# Mutating a minibinder against a Parabacteroides phosphopantetheinyl transferase

The target is a 4'-phosphopantetheinyl transferase domain-containing protein from Parabacteroides, and the sequence here may cover only one domain of it.

Target sequence: MSVLSIVPPIGIWKMEETTEEMWSLLQHTAWYQPEFSRLKAEQRQKEWLATRLLLKEMLGHEAIIHHHPNGAPFLSETEKKQISISHTKDFVAIMLTDATQMAGIDIEYRSERVRKVRSRFLNAEEELFIDPAHETEHLLICWCAKETLYKIINRQEVDFCRHLHIQPFSYAEQGTLIAFDTCSESTQHVVLQYRVEKDFVITWVKNP

The binder is a 75-residue miniprotein that starts as: MTIAEQILAELQQEAESQGSDGSHIKLYPDYDDGNGIYDYYVELDYDPYDDDVDDNALSHFDITIIIRKYAGRLQ

In silico complex, binder last:
Amino acid sequence: MSVLSIVPPIGIWKMEETTEEMWSLLQHTAWYQPEFSRLKAEQRQKEWLATRLLLKEMLGHEAIIHHHPNGAPFLSETEKKQISISHTKDFVAIMLTDATQMAGIDIEYRSERVRKVRSRFLNAEEELFIDPAHETEHLLICWCAKETLYKIINRQEVDFCRHLHIQPFSYAEQGTLIAFDTCSESTQHVVLQYRVEKDFVITWVKNP
Amino acid sequence: MTIAEQILAELQQEAESQGSDGSHIKLYPDYDDGNGIYDYYVELDYDPYDDDVDDNALSHFDITIIIRKYAGRLQ
Repeated sequence: MSVLSIVPPIGIWKMEETTEEMWSLLQHTAWYQPEFSRLKAEQRQKEWLATRLLLKEMLGHEAIIHHHPNGAPFLSETEKKQISISHTKDFVAIMLTDATQMAGIDIEYRSERVRKVRSRFLNAEEELFIDPAHETEHLLICWCAKETLYKIINRQEVDFCRHLHIQPFSYAEQGTLIAFDTCSESTQHVVLQYRVEKDFVITWVKNP
Repeated sequence: MTIAEQILAELQQEAESQGSDGSHIKLYPDYDDGNGIYDYYVELDYDPYDDDVDDNALSHFDITIIIRKYAGRLQ
């Protein structure tokens, strides 16, 4: 069982198992088989199974994940939880919060190639606070933060440079930052928590 | 053009504009829990997370940026 960590409100699973091994850890196969059988790519199959396994460990029981028409995941009302899901190369992450709190999470595998796309998500003001001594990590925090904000505002046709903003913050391997959008009818400022790990960066909503 | 054909064309155009061969890119609808019921899986002949693959090849960031343009237009 490859739970990397569960520290509420988040859990992280490192995908080291085969699909067959993951199936053996799930009890309610009849719940899953119809939807699972439509998955084509093995990577998608692993992510799908790992998500249900991580959810089981976080809740203490298996549960069905549903999706709104816009794709956002949700759980049965009886679970009394909000959920956000993210995955990257080798990891799946879940945020579970009480039904009245916001859920939003993003996990990103560490890659120097974020530097090549920086102009696609940072504006000129944000470039000013990027720490040259920790450039890649600082950029990844910003990318991850904007992905999390994007999930929260739940809008189509968002320009990350123009519509999503991060207030200046100094680099640290963990901390908080403030992000906001200018494409919703009213600006909402969100406090995000972040952590830089060996293989990934992760951001999630900080609820009061 | 279908949404899938538009996405594939954009991925190929972006690869070529960055100086790499886009002809090996495959795209087909598949499920992604994080992004919704129907999303697009991009199949490549290299690992898009690998820093040491061709500098000009699309990264997973490039792919994410392009796919997101079509979020909610899966029909």

The site on the target spans helices, strands and loops. It includes a stretch around R44, a strand and loop running from H66 to G71, and a helical surface bearing R113, V117, R120, W143, E147 and Y150.

All structures here are computed, and every binding outcome is a prediction drawn from a modeled interface, not a measurement. Each mutant is built on and compared with the template, meaning the best design so far. Mutations always refer to the binder.

## Y31->L + F61->W

What is the expected affinity change for Y31->L + F61->W? None to speak of, so the template stays.

In the binder's first strand, Y31 rests against target H67 and hydrogen bonds to it. Leucine gives that up, and its backbone bonds to target R44. In the second helix, F61 nestles among target R113, V114, V117, L140 and W143. Tryptophan keeps these neighbors and also reaches target S111. This largely nonpolar patch seems to accept a bigger ring, although the two mutations could be offsetting each other.

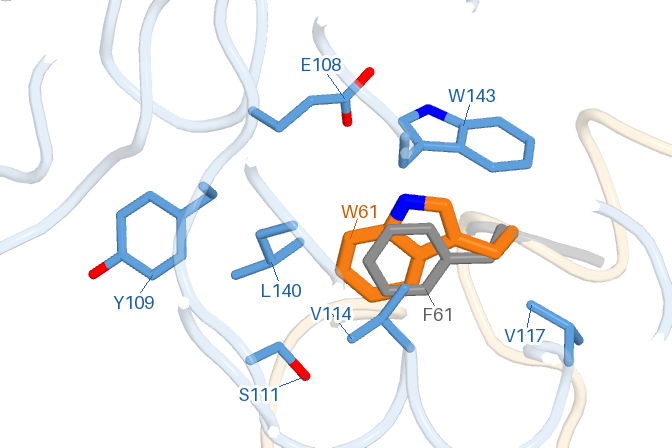
F61->W near target V114, V117, L140 and W143, with the old side chain gray, the new one orange and the target's residues blue. Throughout, dashed lines are the polar contacts of just the one model drawn; the text counts only contacts that most of the models share.

## Y41->R + G72->K

Consider Y41->R + G72->K. Does it raise, lower or preserve predicted binding? It preserves it, and neither mutation is kept.

Y41, in the binder's second strand, lies against target A41, Q43 and R44. Arginine forms a salt bridge with target E47 but puts a positive charge beside target R44, which loses its salt bridge to binder D32. Near the binder's C-terminus, loop residue 72 goes from grazing target Q156 to making a backbone hydrogen bond with it. The gains and losses plausibly cancel.

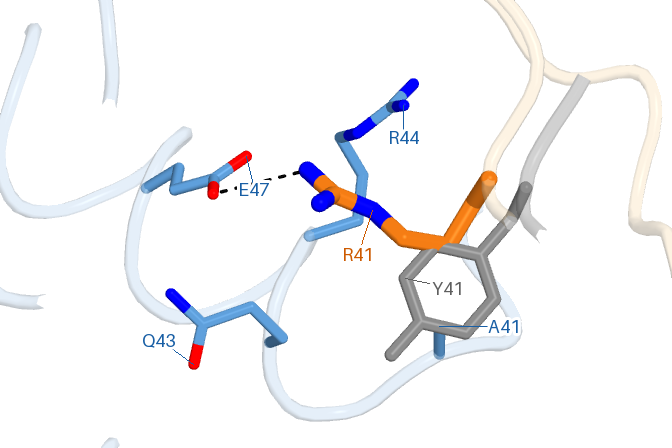
Y41->R with target A41, Q43, R44 and E47.

## N56->F + S59->K

Does N56->F + S59->K favor or disfavor binding in the model? It strongly disfavors it, and the mutant is dropped.

Both positions lie in the loop before the binder's second helix. N56 has no lasting contact with the target, while S59 sits against target R113. The mutant cannot be placed on the target with confidence, so there are no new contacts to interpret. Lysine might be repelled by that arginine, or phenylalanine might disturb the loop, but both explanations are conjecture.

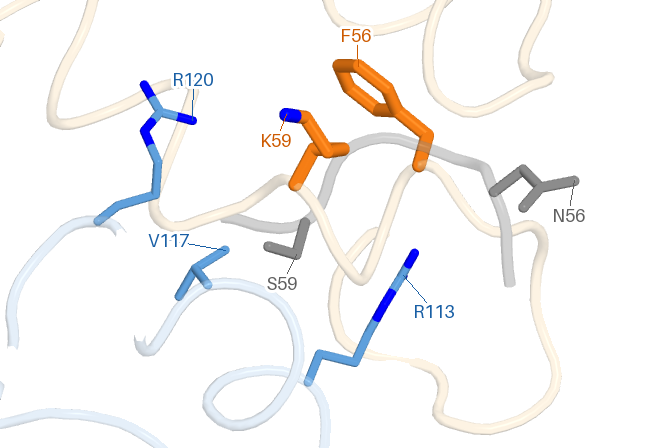
N56->F + S59->K laid onto the template's pose, with target R113, V117 and R120.

## Y31->A

Does Y31->A improve the predicted fit at the interface? No, modeled binding is essentially unchanged, and the template stands.

Alanine removes the strand tyrosine's ring and its hydrogen bond to target H67, leaving only a light touch on target R44. Elsewhere, binder D33 gains a salt bridge to target R44 and binder Y38 settles against target Y150. Together with the leucine mutant, this suggests that the tyrosine is dispensable in this template, perhaps because other residues compensate.

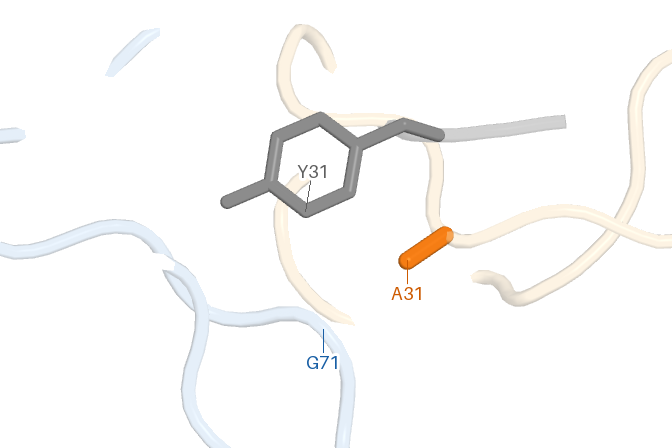
Y31->A near target G71, with the old binder laid onto the new pose.

## D32->Y

Is D32->Y likely to hurt the interaction with the target? No, it is predicted to stay about the same, and the aspartate is retained.

In the loop after the binder's first strand, D32 forms a salt bridge with target R44 and a hydrogen bond with target H87. Tyrosine loses both and leans on target G71. The contacts do not explain why this costs so little, but they show that a well-matched charge pair need not be essential to a prediction.

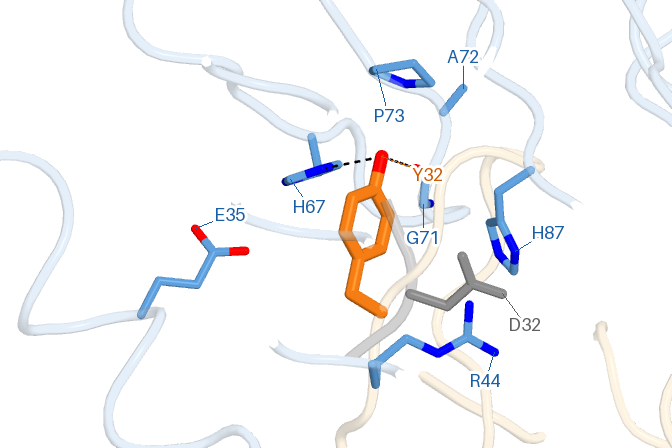
D32->Y with target R44, H67, G71 and H87.

## G34->S + D54->P

Would G34->S + D54->P strengthen the binder's grip on the target? Yes, predicted binding strengthens, and this mutant becomes the template.

Loop residue G34 only skims target I85, H87 and K151, whereas serine sits properly against I85. In the loop before the second helix, proline keeps the backbone hydrogen bond that D54 makes with target R113. Binder Y28 also comes to rest on target A41. Replacing glycine and introducing proline both restrict a backbone, so stiffer loops may contribute, but neither mutation can be credited alone.

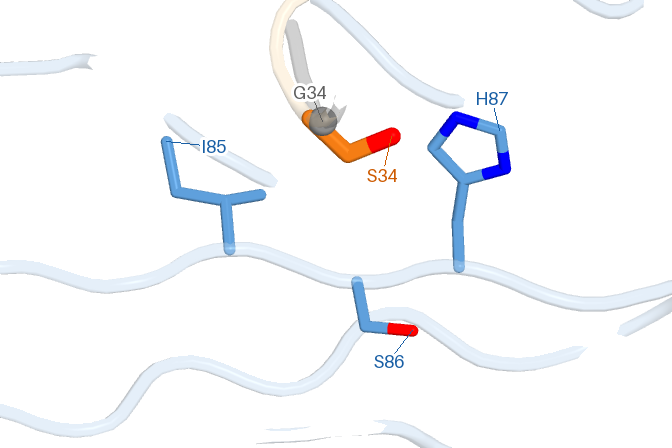
G34->S with target I85, S86 and H87.

## P29->M + D33->E

How is affinity expected to change with P29->M + D33->E? It decreases, so both mutations are discarded.

P29, in the binder's first strand, brushes target K40. Methionine has the backbone NH that proline lacks, and it makes a backbone hydrogen bond there. In the following loop, glutamate keeps D33's salt bridge to target R52 and a hydrogen bond to target H67. It reaches target I85 but also lies near the like-charged target E35.

Meanwhile, binder Y31 leaves target W48, binder S34 leaves target I85, and binder G36 loses its backbone bond to target G71. The longer acid or the loss of proline may unsettle this segment.

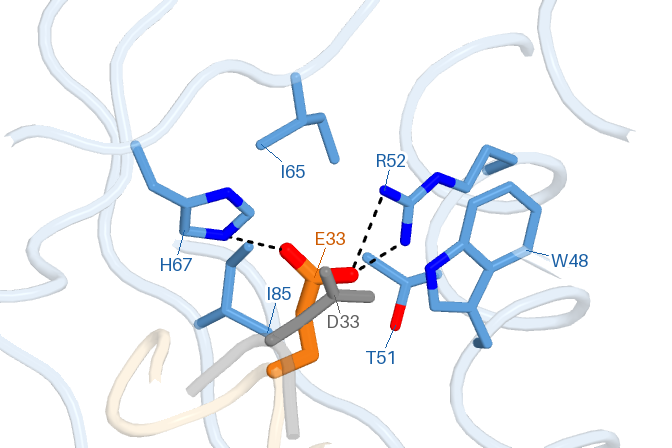
D33->E with target W48, R52, H67 and I85.

## N35->L + R68->N

Take N35->L + R68->N. Is binding predicted to rise, fall or hold? It falls sharply, and the template is unchanged.

Loop position 35 makes only glancing contact around target N70 and G71, whether it is asparagine or leucine. R68, in the binder's second helix, forms a salt bridge with target E147 and lies along target Y150 and F160. The shorter, neutral asparagine still hydrogen bonds to E147 and touches Y150, but loses the charge pairing and the F160 contact.

That is a plausible cause, although leucine may share the blame, since binder D33 and G36 also lose hydrogen bonds to the target.

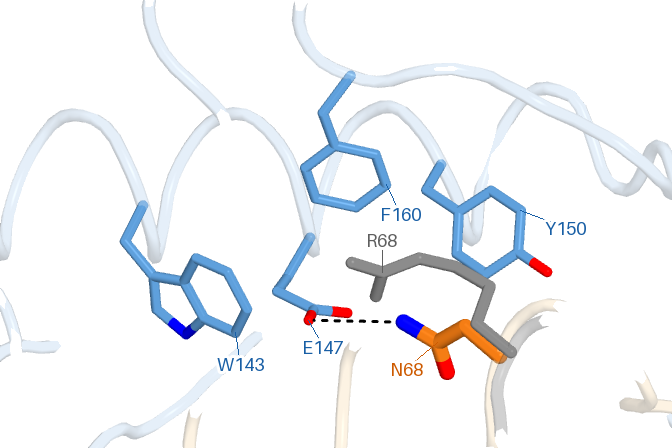
R68->N with target W143, E147, Y150 and F160.

## I37->Y

Does the model favor or disfavor I37->Y? It does neither, and the mutation is not carried forward.

Binder loop residue I37 just grazes target G71, while tyrosine rests on target N70. Binder R73 gains a salt bridge to target E157, but binder Y28 lifts away from target K40 and A41. The mutant seems to trade contact in one place for contact in another.

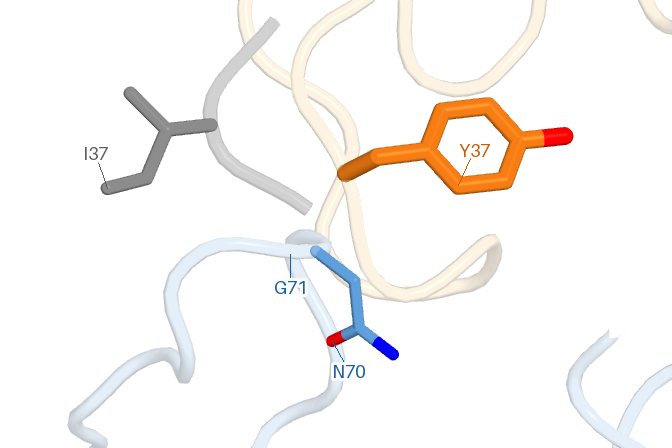
I37->Y with target N70 and G71, the old binder laid onto the new pose.

## G36->I

Does G36->I improve complementarity with the target? Yes, predicted binding improves, and the mutation joins G34->S + D54->P in the template.

G36, in the same binder loop, makes a backbone-to-backbone hydrogen bond with target G71. Isoleucine gives this up and only brushes target P69, so direct contact does not explain the gain.

Its neighbors rearrange, however. Binder D30 swaps a hydrogen bond to the backbone of target A41 for a salt bridge with target R44. Binder Y31 moves from target L39 to R38, and binder D32 settles against target H67. A branched residue in place of flexible glycine may steer the loop into a more favorable shape.

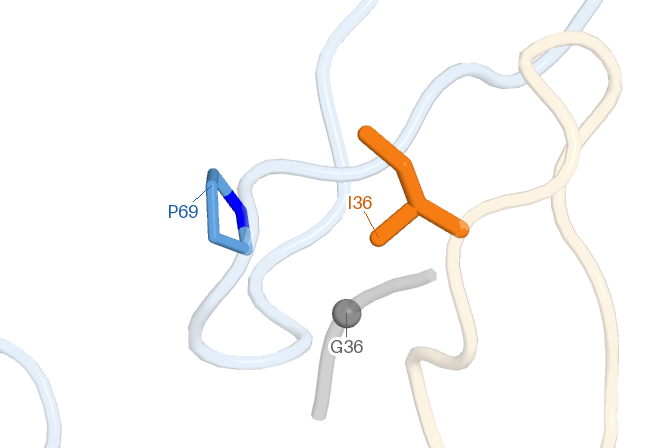
G36->I near target P69, with the old binder laid onto the new pose.

## D55->E

Is D55->E likely to harm the interaction? No, predicted binding is much the same, so the template keeps D55.

This residue, in the loop before the binder's second helix, hydrogen bonds to target K116 through its backbone. Glutamate keeps that bond and adds a backbone bond to target R113. Because the contacts use the main chain, lengthening the side chain probably matters little.

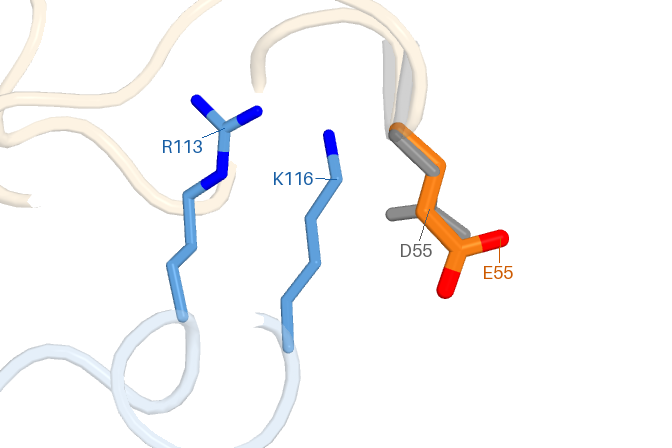
D55->E with target R113 and K116.

## I37->Y + Y40->H

Would I37->Y + Y40->H tighten the binder's hold? No, the predicted grip is far weaker, and the pair is rejected.

In this template, loop residue I37 only skims target P69. Tyrosine engages target N70, Y150, N154, R155 and Q156, with hydrogen bonds as well as packing. Position 40, in the binder's second strand, has no steady target contact before or after. The binder shifts on the target, and its Y31, D32 and D33 lose their contacts with target R38, H67 and H66, respectively.

I37->Y alone is neutral on the earlier template, so the cause could be the histidine, the now adjacent I36, or the combination. A residue can gain many contacts while the design as a whole is predicted to suffer.

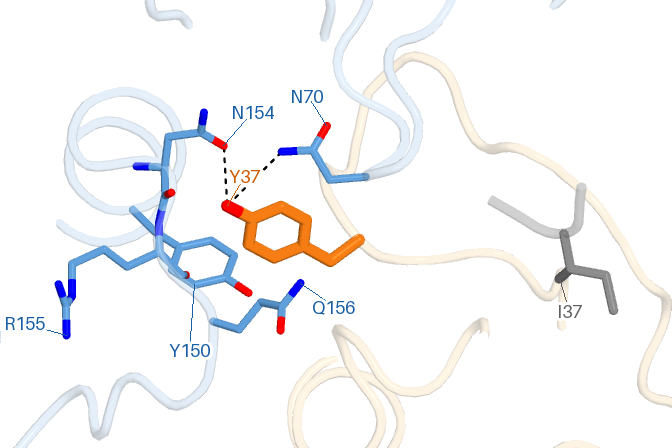
I37->Y with target N70, Y150, N154, R155 and Q156, the old binder laid onto the new pose.

## Y38->D + L74->M

What affinity change is expected for Y38->D + L74->M? A decrease, which leaves the template as it is.

Y38, in the binder's second strand, hydrogen bonds to target R44 and lies against target H67. Aspartate might seem a natural partner for arginine, yet it hardly reaches R44, which also loses its salt bridge to binder D30. In the binder's tail, L74 lightly touches target P69 to G71, and methionine makes no lasting contact. Losing the tyrosine's reach and ring looks the likelier cause, though it is not tested alone.

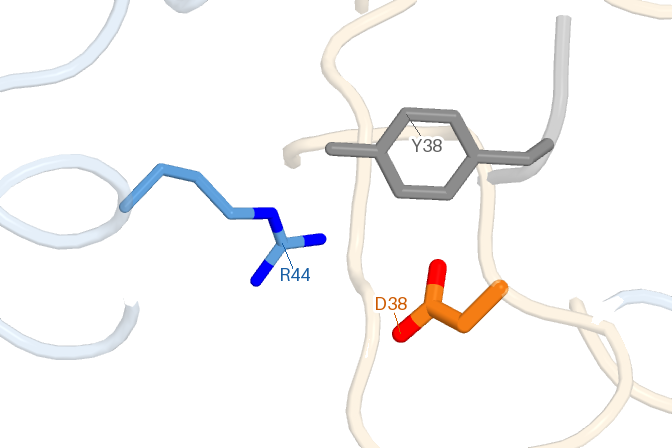
Y38->D near target R44, with the old binder laid onto the new pose.

## I65->G

Consider I65->G. Does it raise, lower or preserve modeled binding? It lowers it greatly, so isoleucine stays.

I65, in the binder's second helix, fits against target V117, R120 and W143. Glycine loses all of this, and the binder shifts position. New salt bridges from binder E14 and D62 to target R120 do not make up the difference. This single mutation ties the loss to position 65, probably through both the missing nonpolar bulk and glycine's tendency to destabilize helices.

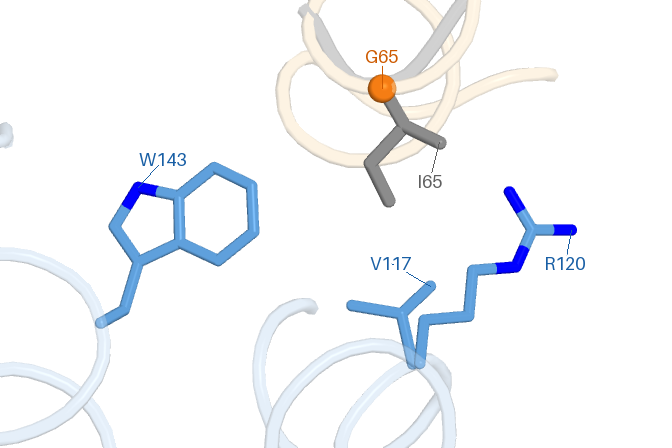
I65->G with target V117, R120 and W143.

## P54->Y + R68->V

Is P54->Y + R68->V predicted to favor or disfavor binding? It heavily disfavors it, and neither mutation is adopted.

Tyrosine at binder loop position 54 loses proline's backbone hydrogen bond to target R113 and scarcely touches that residue. In the second helix, valine touches target Y150, V158 and F160 but cannot replace R68's salt bridge to target E147. The binder also shifts on the target. Both mutants that remove R68 fare far worse, which points to its charge and reach, although each carries a second mutation.

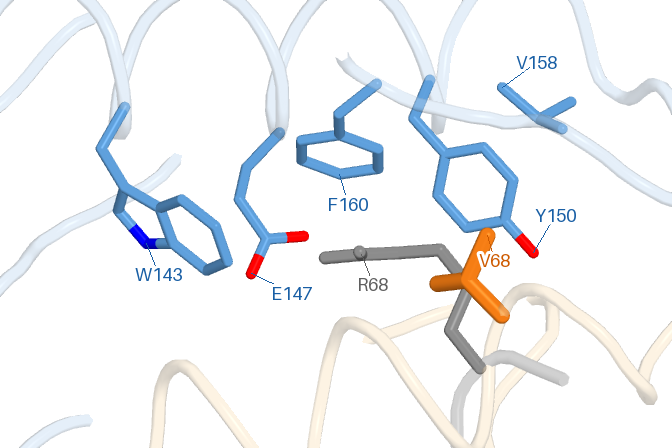
R68->V with target W143, E147, Y150, V158 and F160.

## What this target wants from a binder

The best design overall carries G34->S + G36->I + D54->P. It is predicted to bind better than the starting design, and its interface is modeled with confidence.

Final sequence: MTIAEQILAELQQEAESQGSDGSHIKLYPDYDDSNIIYDYYVELDYDPYDDDVPDNALSHFDITIIIRKYAGRLQ

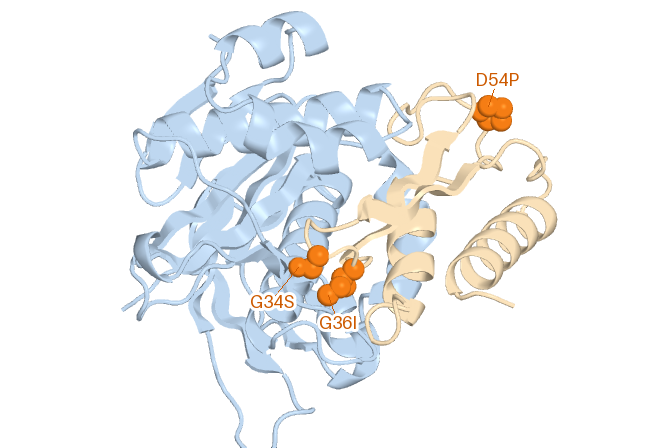
The whole final complex, with the target pale blue, the binder pale orange and the side chains that differ from the start shown as orange spheres.

The predictions favor a binder helix that presents nonpolar bulk to the target surface around V117 and W143. The clearest evidence is for binder I65, while position 61 appears to accept phenylalanine or tryptophan. At binder position 68, a long, positive side chain seems best, pairing with target E147 while lying along Y150 and F160.

Across the site, the models favor keeping binder Y38 against target R44 and H67, with binder D30 also pairing with R44. The predicted gains come from binder loops, through I36 and the combination of S34 and P54, possibly by controlling backbone shape. The substitutions tried at binder positions 31, 32, 41, 55 and 72 make little difference on their templates.

The predictions argue against stripping the side chain from position 65. With less certainty about which mutation is responsible, they also warn against shortening R68 or Y38, and against the pairs N56->F + S59->K, P29->M + D33->E and I37->Y + Y40->H. In these models, a new contact is of little use if it comes with losses elsewhere in the interface.